The target was a Rieske domain-containing protein, or possibly one domain of it: MNTEIEPIHIGQEDDIEVGSVENFEHEEIDYAIFRLESGFFATQGHCVCADQTFLSESNVEGEELECASCGNTFSIVSGDPTSDLELPPLRIYEIYEEEGEIYLNL

The starting design was a minibinder of 93 residues: SEAARRRGRRLARLGDRRMYEAARRFAEAGGDAEARARIRREFERFVERGLDELEALGVEKSLRLFALITAPLVSDERLARRLERVIARRRRQ

This is the structural model for those sequences.
Amino acid sequence: MNTEIEPIHIGQEDDIEVGSVENFEHEEIDYAIFRLESGFFATQGHCVCADQTFLSESNVEGEELECASCGNTFSIVSGDPTSDLELPPLRIYEIYEEEGEIYLNL
Amino acid sequence: SEAARRRGRRLARLGDRRMYEAARRFAEAGGDAEARARIRREFERFVERGLDELEALGVEKSLRLFALITAPLVSDERLARRLERVIARRRRQ
Repeated sequence: MNTEIEPIHIGQEDDIEVGSVENFEHEEIDYAIFRLESGFFATQGHCVCADQTFLSESNVEGEELECASCGNTFSIVSGDPTSDLELPPLRIYEIYEEEGEIYLNL
Repeated sequence: SEAARRRGRRLARLGDRRMYEAARRFAEAGGDAEARARIRREFERFVERGLDELEALGVEKSLRLFALITAPLVSDERLARRLERVIARRRRQ
């Protein structure tokens, strides 16, 4: 029986354009998968605002996302808020690319 | 057992929901430091109980995910170190 924790296959790297973000759902939890020129990044799937908007709907500029509903901005790399500094940081998850495939390492 | 794994997954999903609820309340409290502290303490009690149950169930995958989900809102040093230990256990592999 395989009881080890295994990385979760998200898809292929070319499924996401540079400068874009996609939602990924696994076991009823949402994740936002960003592709930047520097590589792939994963955050929690929803904003911490009252609407809890999908972060996959965010505007992406450089390494910063802007929530489509509330307009708050966060670093995609660190999760830290960059507009309202009193907001909690976004959860960042480990993600990596191997031979053209991308994986979420939870 | 399969029942334990199902319970673990349900707890991880509950952790996800409670994290968003706490974050929303935290944002709505604005600069009210006493309200934010109360919200954080309530969340941290939930986190501690969840960690205890997940460890008792022996469900490592759900335990790690629960810790990843809940860590950003935790500021209590002892609880934060406990979460970090849970998260770090799998990075060596």

The site consisted largely of target loops. The binder's first helix lay against target E28, I29 and the stretch from H46 to Q52, while its second helix reached target E86. Its third helix met target I5, P88, R91, Y93 and L106.

All structures here were computed, and every outcome is a prediction from a modelled interface, not a measurement. Each trial mutated the working design, meaning the best binder so far, and was compared with it.

Trial 1 made D16Q in the first helix, where the aspartate rested against target I29. The mutation was predicted to destabilize the complex greatly. Glutamine still touched I29, but binder R24 lost its hydrogen bond to the backbone of target A50, and binder L65 left target L106. The charge or short reach of aspartate may have helped to seat the binder.

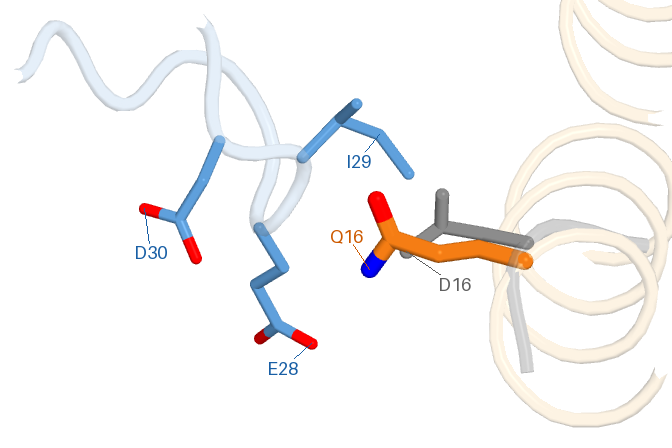
D16Q near target E28, I29 and D30, with the old side chain gray, the new one orange and target residues blue. Throughout, dashed lines are the polar contacts of just the one model drawn; the discussion ignores those that don't recur across predictions.

Trial 2 combined A12N+D16N+R64E+L65Y. Binder A12 grazed target I29 and D16 packed against it, while R64 and L65 held target L106, the arginine through a hydrogen bond to its backbone. By the model, this variant was far less likely to bind. It could not be placed reliably, so contacts could not identify the harmful mutation.

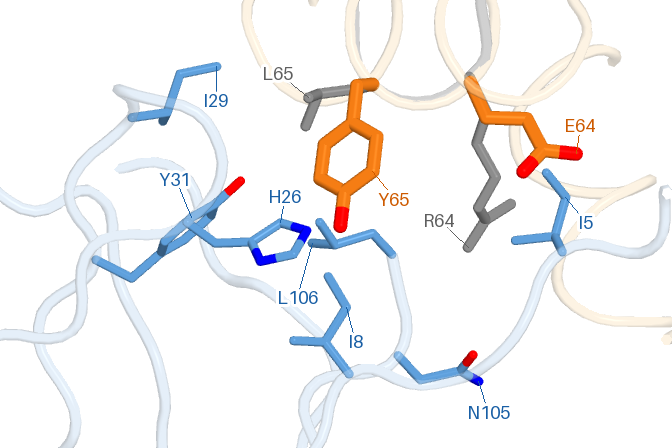
L65Y and R64E overlaid on the earlier pose, near target I29, Y31 and L106.

In trial 3, E28I+L68F+L73E, binder E28 had no lasting partner, L68 lay against target R91, Y93 and L106, and L73 touched target P88. The variant ranked far worse, and no dependable arrangement emerged. One possible cost was putting a charge where leucine had covered a proline ring.

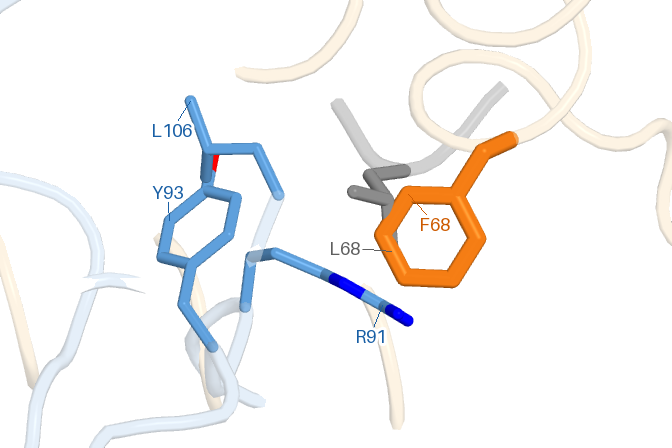
L68F overlaid on the earlier pose, beside target R91, Y93 and L106.

Trial 4 tested Y20R+E21V+L65N+R90W. Binder Y20 hydrogen-bonded to the backbone of target H46 and packed against H46 and Q52. Binder E21 brushed target Q52, L65 met target L106, and R90 met target I5. Much weaker binding was predicted, with the binder's position left uncertain. Removing both an aromatic ring and a leucine plausibly loosened separate parts of the interface.

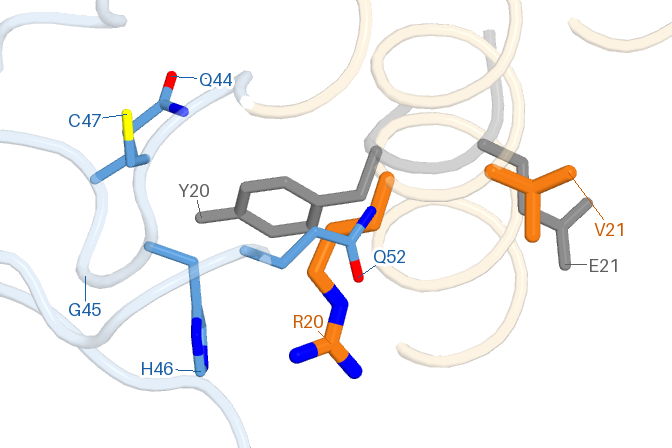
Y20R and E21V beside target H46, C47 and Q52.

Trial 5 introduced R36H+R64M+L68I+R90D. Binder R36 formed a salt bridge with target E86, R64 and L68 shared target L106, and R90 leaned on target I5. The set was expected to hurt badly. There was no trustworthy structure to inspect, though losing three arginines may have suited this acidic target poorly.

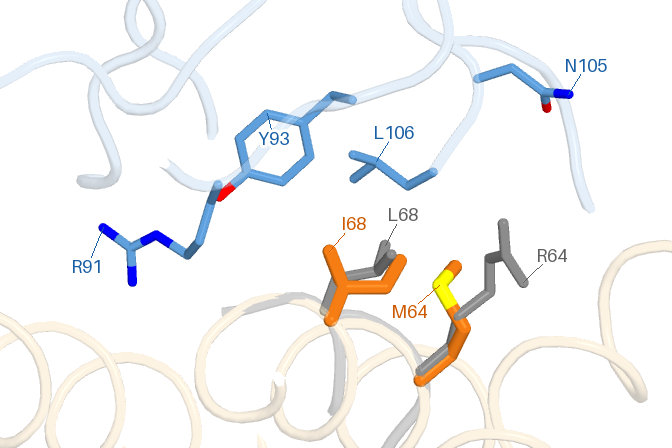
L68I and R64M near target R91, Y93 and L106.

Trial 6, R13A+K61Q+R64K+L65R, replaced the binder's salt-bridge partner for target E28, its lysine against target I5, and two residues on target L106. The result ranked far worse. Binder Q61 bonded to the backbone of target E6 and R65 paired with target E27, but A13 and K64 made only glancing contact. The new polar links apparently could not repay those lost.

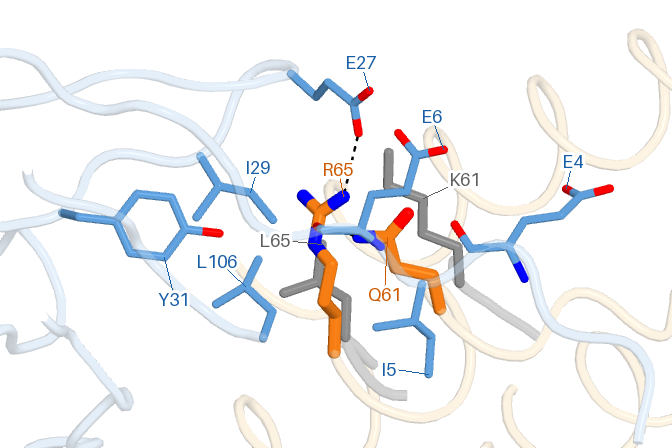
L65R and K61Q among target I5, E6, E27 and I29.

Trial 7 made F26Y+A27F+L68N+V74S. Binder F26 and A27 only skimmed target E86 and L87, respectively, L68 sat against target R91, Y93 and L106, and V74 had no regular contact. Together the mutations were predicted to stabilize the complex, and all four entered the working design.

Binder Y26 now hydrogen-bonded to the backbone of target E86 and lay on P88, while binder F27 covered target C49, A50 and L87. Binder N68 made lighter contact than the leucine had, and S74 stayed free. The added hydroxyl and ring probably supplied the gain by reaching nearby loops, although neither was tested alone.

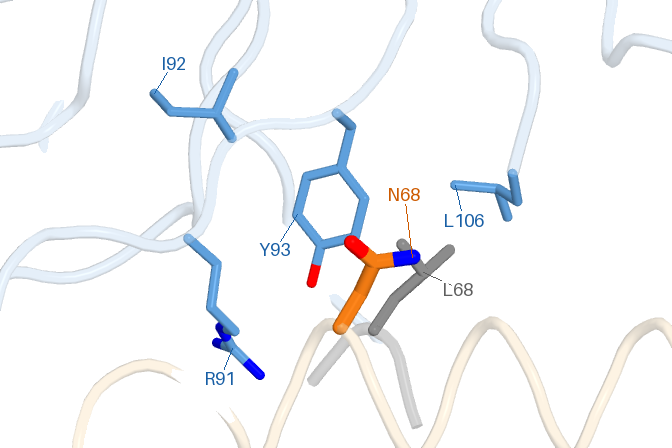
L68N beside target R91, I92, Y93 and L106.

Trial 8 lengthened the binder's aspartate against target I29 with D16E. This variant was predicted to bind much more weakly. Glutamate kept that contact, but binder F27 came off target A50 and binder P72 off target P89. Since the charge was preserved, and glutamine had also fared badly, extra length seemed the likelier problem.

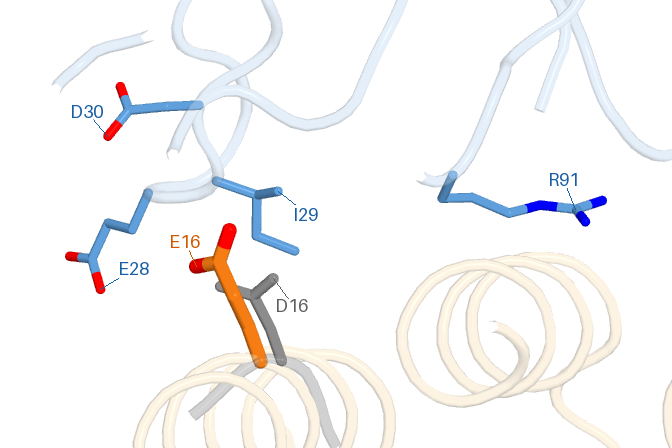
D16E near target E28, I29 and R91.

Trial 9 brought R13N+Y20N+R24V+R90Y. Binder R13 and R90 formed salt bridges with target E28 and E94, Y20 engaged target H46 and Q52, and R24 touched target A50. The model made binding far less likely. Binder N20 bonded to target R91, and V24 and Y90 found packing, but both salt bridges and the hold on target H46 were gone, which probably mattered more.

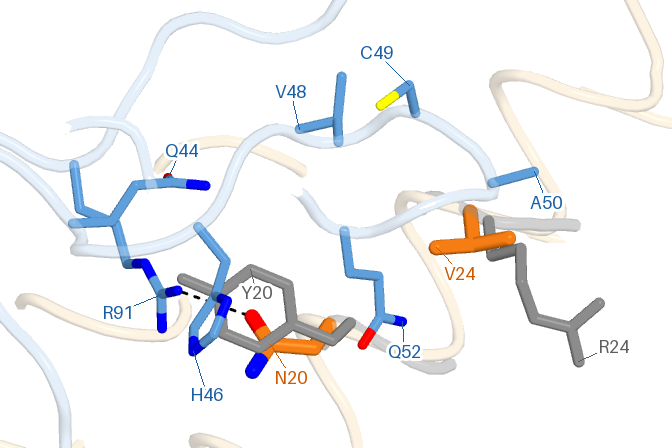
Y20N and R24V around target H46, A50, Q52 and R91.

In trial 10, A23I enlarged a binder alanine that sat against target V48. It was expected to hurt severely. Isoleucine reached target V48 and P88, but the binder shifted, and its Y26 lost target E86 and P88. A small side chain here likely let the helix approach closely enough for its neighbors to engage.

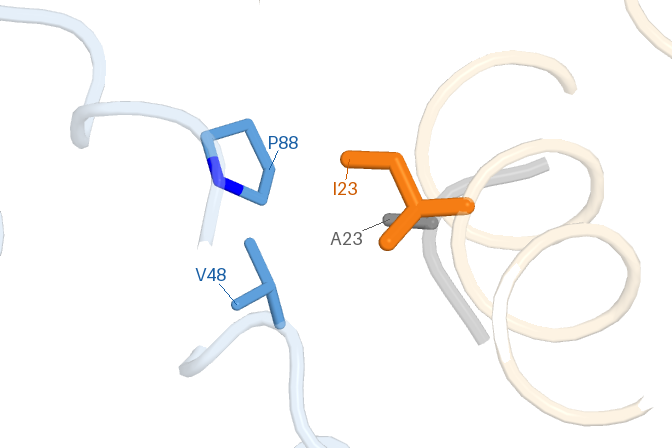
A23I beside target V48 and P88.

Trial 11 reversed a charge with R9E, at a binder residue that scarcely reached target E27. The variant ranked far worse. The new glutamate lay close to that target carboxylate, suggesting repulsion. Binder K61 gained a salt bridge to target E27, while binder F27 lost target A50. Even a marginal contact could evidently be sensitive to charge.

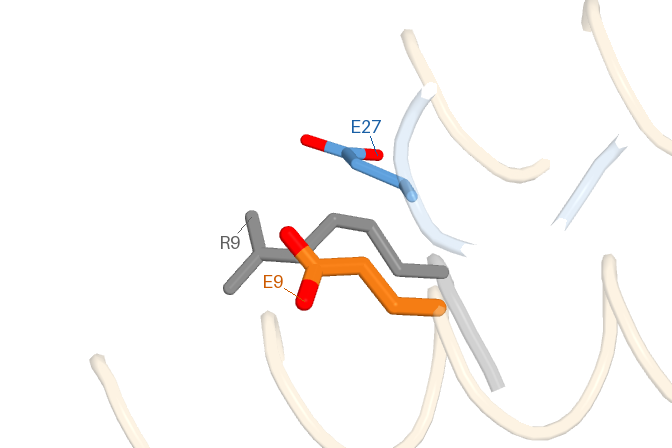
R9E next to target E27.

Trial 12 tested M19Y, where the methionine lightly touched target Q44. Tighter binding was predicted, and the mutation was carried forward. Tyrosine packed against Q44 and hydrogen-bonded to it, and the backbone of binder N68 gained a bond to target R91. The rigid ring may have filled this space better than a flexible methionine.

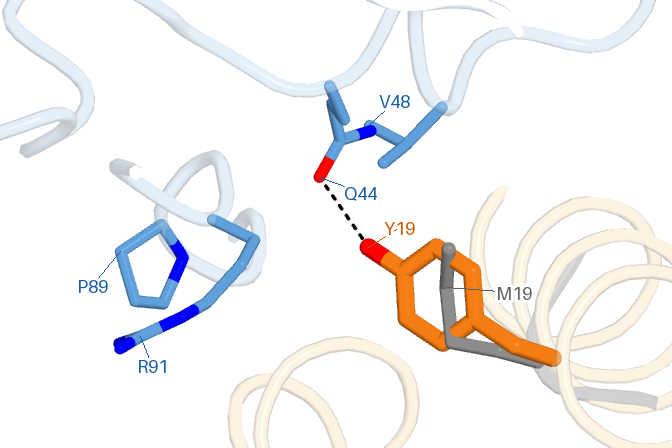
M19Y among target Q44, V48, P89 and R91.

Trial 13 made E28N at the binder glutamate resting on target A50. It ranked about the same and was not kept. Asparagine had no steady partner, binder Y19 exchanged target Q44 for V48, and the binder's own R91 reached target I5. Gains and losses may have balanced, which suggested that the bond to target Q44 was dispensable.

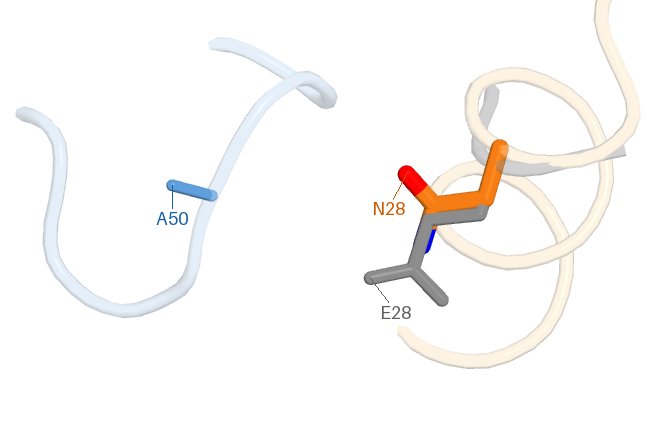
Binder mutation E28N near target A50.

Trial 14 combined R13Y+V59L+E60D. Binder R13 paired with target E28, V59 grazed target E4, and the backbone of binder E60 bonded to that same glutamate. The combination was predicted to destabilize the complex. Tyrosine retained packing without the salt bridge, L59 had no partner, and D60 brought its negative charge near target E4. Either electrostatic change could have contributed.

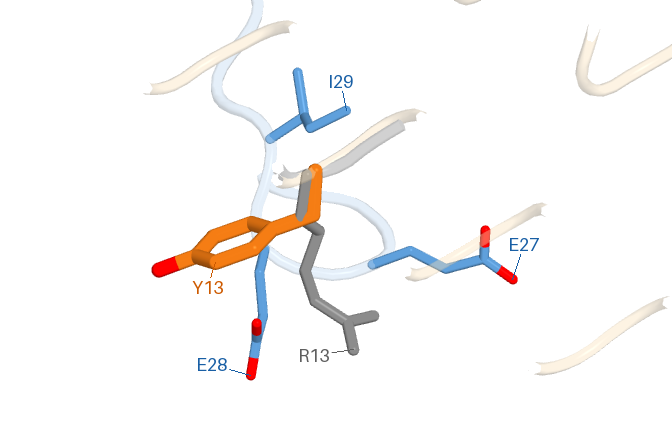
R13Y beside target E27, E28 and I29.

Trial 15 was D16E+E28R+N68K+P72Q. Binder D16 touched target I29, E28 touched target A50, and N68 and P72 between them held target P89, R91 and Y93. By the model, the variant was less likely to bind. Binder E16 gained a salt bridge to target R91, but K68 gave up the hydrogen bonds to that arginine and Q72 lost target P89. D16E, already costly alone, may have shared the blame.

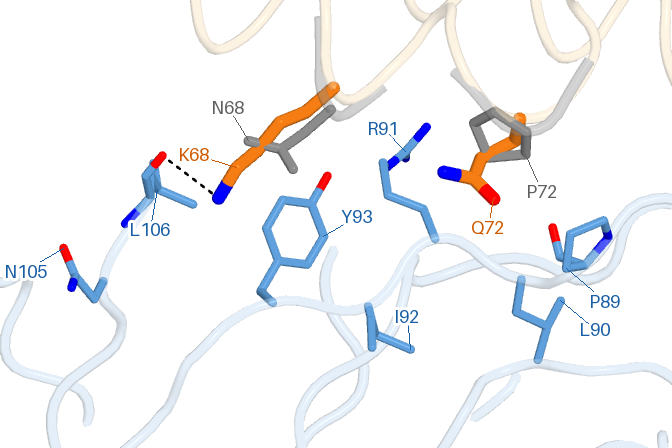
N68K and P72Q along target P89, R91 and Y93.

Trial 16 applied Y26A+E28R+L65R. Binder Y26 engaged target E86 and P88, E28 met target A50, and L65 lay on target I29 and L106. Binding was predicted to be far weaker. The binder moved, with A26 and R28 out of contact, although R65 linked to target E27 and Y31. As in trial 6, a new salt bridge at position 65 seemed unable to offset the accompanying losses.

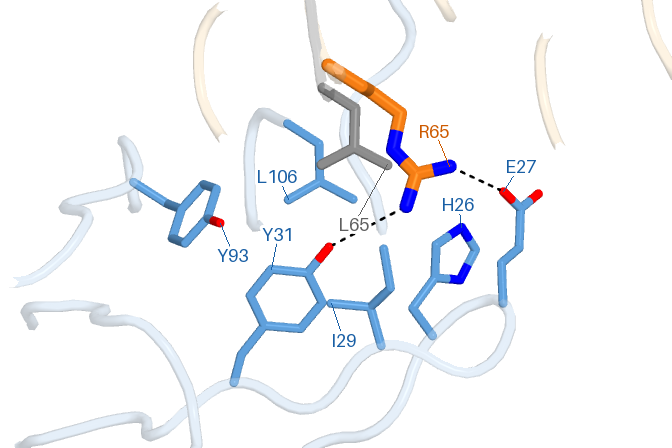
L65R among target E27, I29, Y31 and L106.

Trial 17 made E28N+R45P+K61R. Binder E28 rested on target A50, R45 had no stable target contact, and K61 packed against target E4 and bonded to it through the binder's backbone. The set was expected to help and became the working design.

Binder R61 hydrogen-bonded to the backbones of target T3, E4 and E6 and packed against E4, I8 and L106. Arginine's broad, donor-rich end suits exposed carbonyls, making it a plausible but unisolated source of the gain. E28N had been neutral alone, and P45 remained out of contact. Proline usually strains a helix, so its retention offered no general lesson.

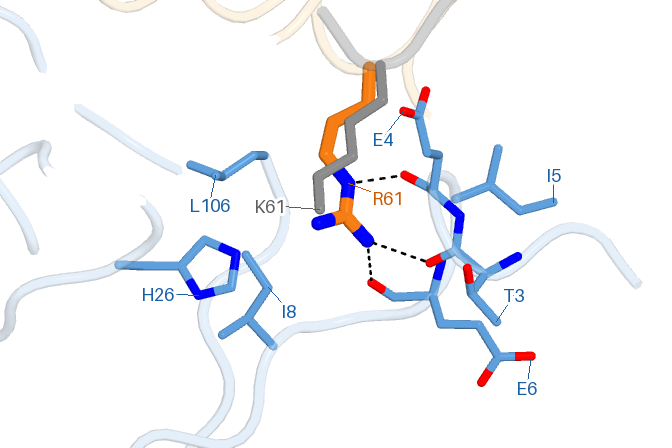
K61R among target T3, E4, E6, I8 and L106.

In trial 18, Y26H+I69V+P72I, binder Y26 had held target E86 and P88, I69 had engaged target R91, and P72 had lain against target P89 and R91. The variant ranked far worse and could not be positioned with confidence. All three mutations faced one stretch of the target, whose fit may have been disrupted.

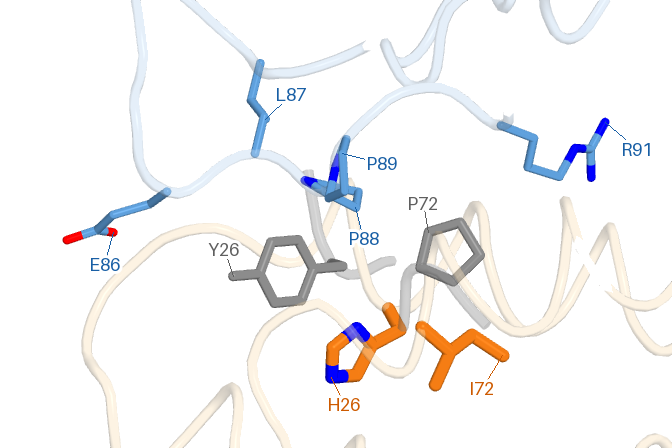
P72I and Y26H overlaid on the earlier pose, near target E86, P88, P89 and R91.

Trial 19 tested Y20L+R61E+R92Y+Q93G. Binder Y20 bonded to target H46 and R61 to the target's N-terminal backbone, while binder R92 and Q93 were free. The mutations were predicted to destabilize the complex strongly. Leucine preserved packing with target H46 and Q52 but lost the H46 hydrogen bond, E61 disengaged, and the tail stayed free. The missing bonds, and an acid facing an acidic segment, were the likely costs.

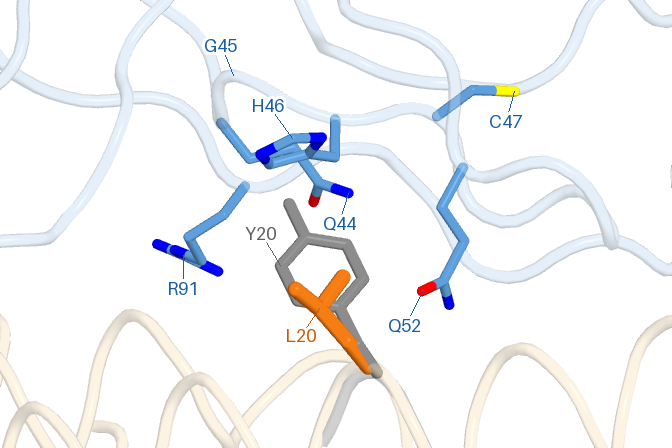
Y20L beside target H46, C47 and Q52.

The best design overall came from trial 17. It carried M19Y+F26Y+A27F+E28N+R45P+K61R+L68N+V74S and ranked far better than the start, with a confidently predicted interface.

Its sequence was: SEAARRRGRRLARLGDRRYYEAARRYFNAGGDAEARARIRREFEPFVERGLDELEALGVERSLRLFANITAPLSSDERLARRLERVIARRRRQ

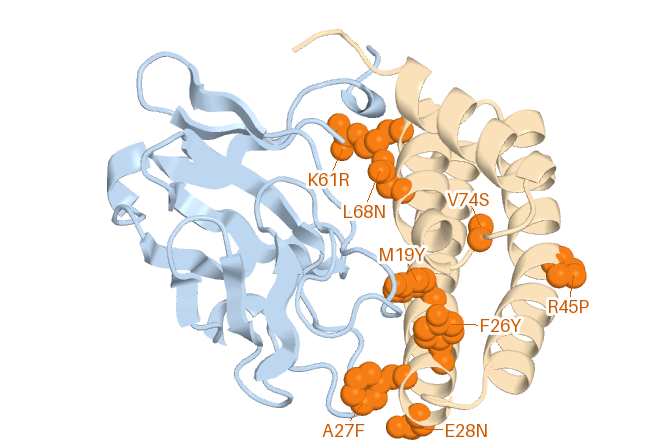
The final complex, with the target pale blue, the binder pale orange and side chains that differ from the start as orange spheres.

Against this target, the predictions favored an aromatic face on the binder's first helix: Y19 near target Q44 or V48, Y20 and Y26 bonding to the backbones of target H46 and E86, and F27 over target C49, A50 and L87. Alongside those rings they favored short side chains, alanine at binder position 23 and aspartate at 16.

Around that face, the favored design met acidic target segments with arginine: binder R9 at target E27, R13 at E28, R36 at E86, R90 at E94, and R61 along the N-terminal backbone. Binder L65, I69, P72 and L73 supplied nonpolar packing, though these positions, like most of the arginines, were changed only in combinations. The clearest things to avoid, each shown by single mutations, were a longer side chain at 16, bulk at 23 and a negative charge at 9. Combined mutations also argued against giving up the tyrosines at 20 and 26 or the arginines at 13 and 61.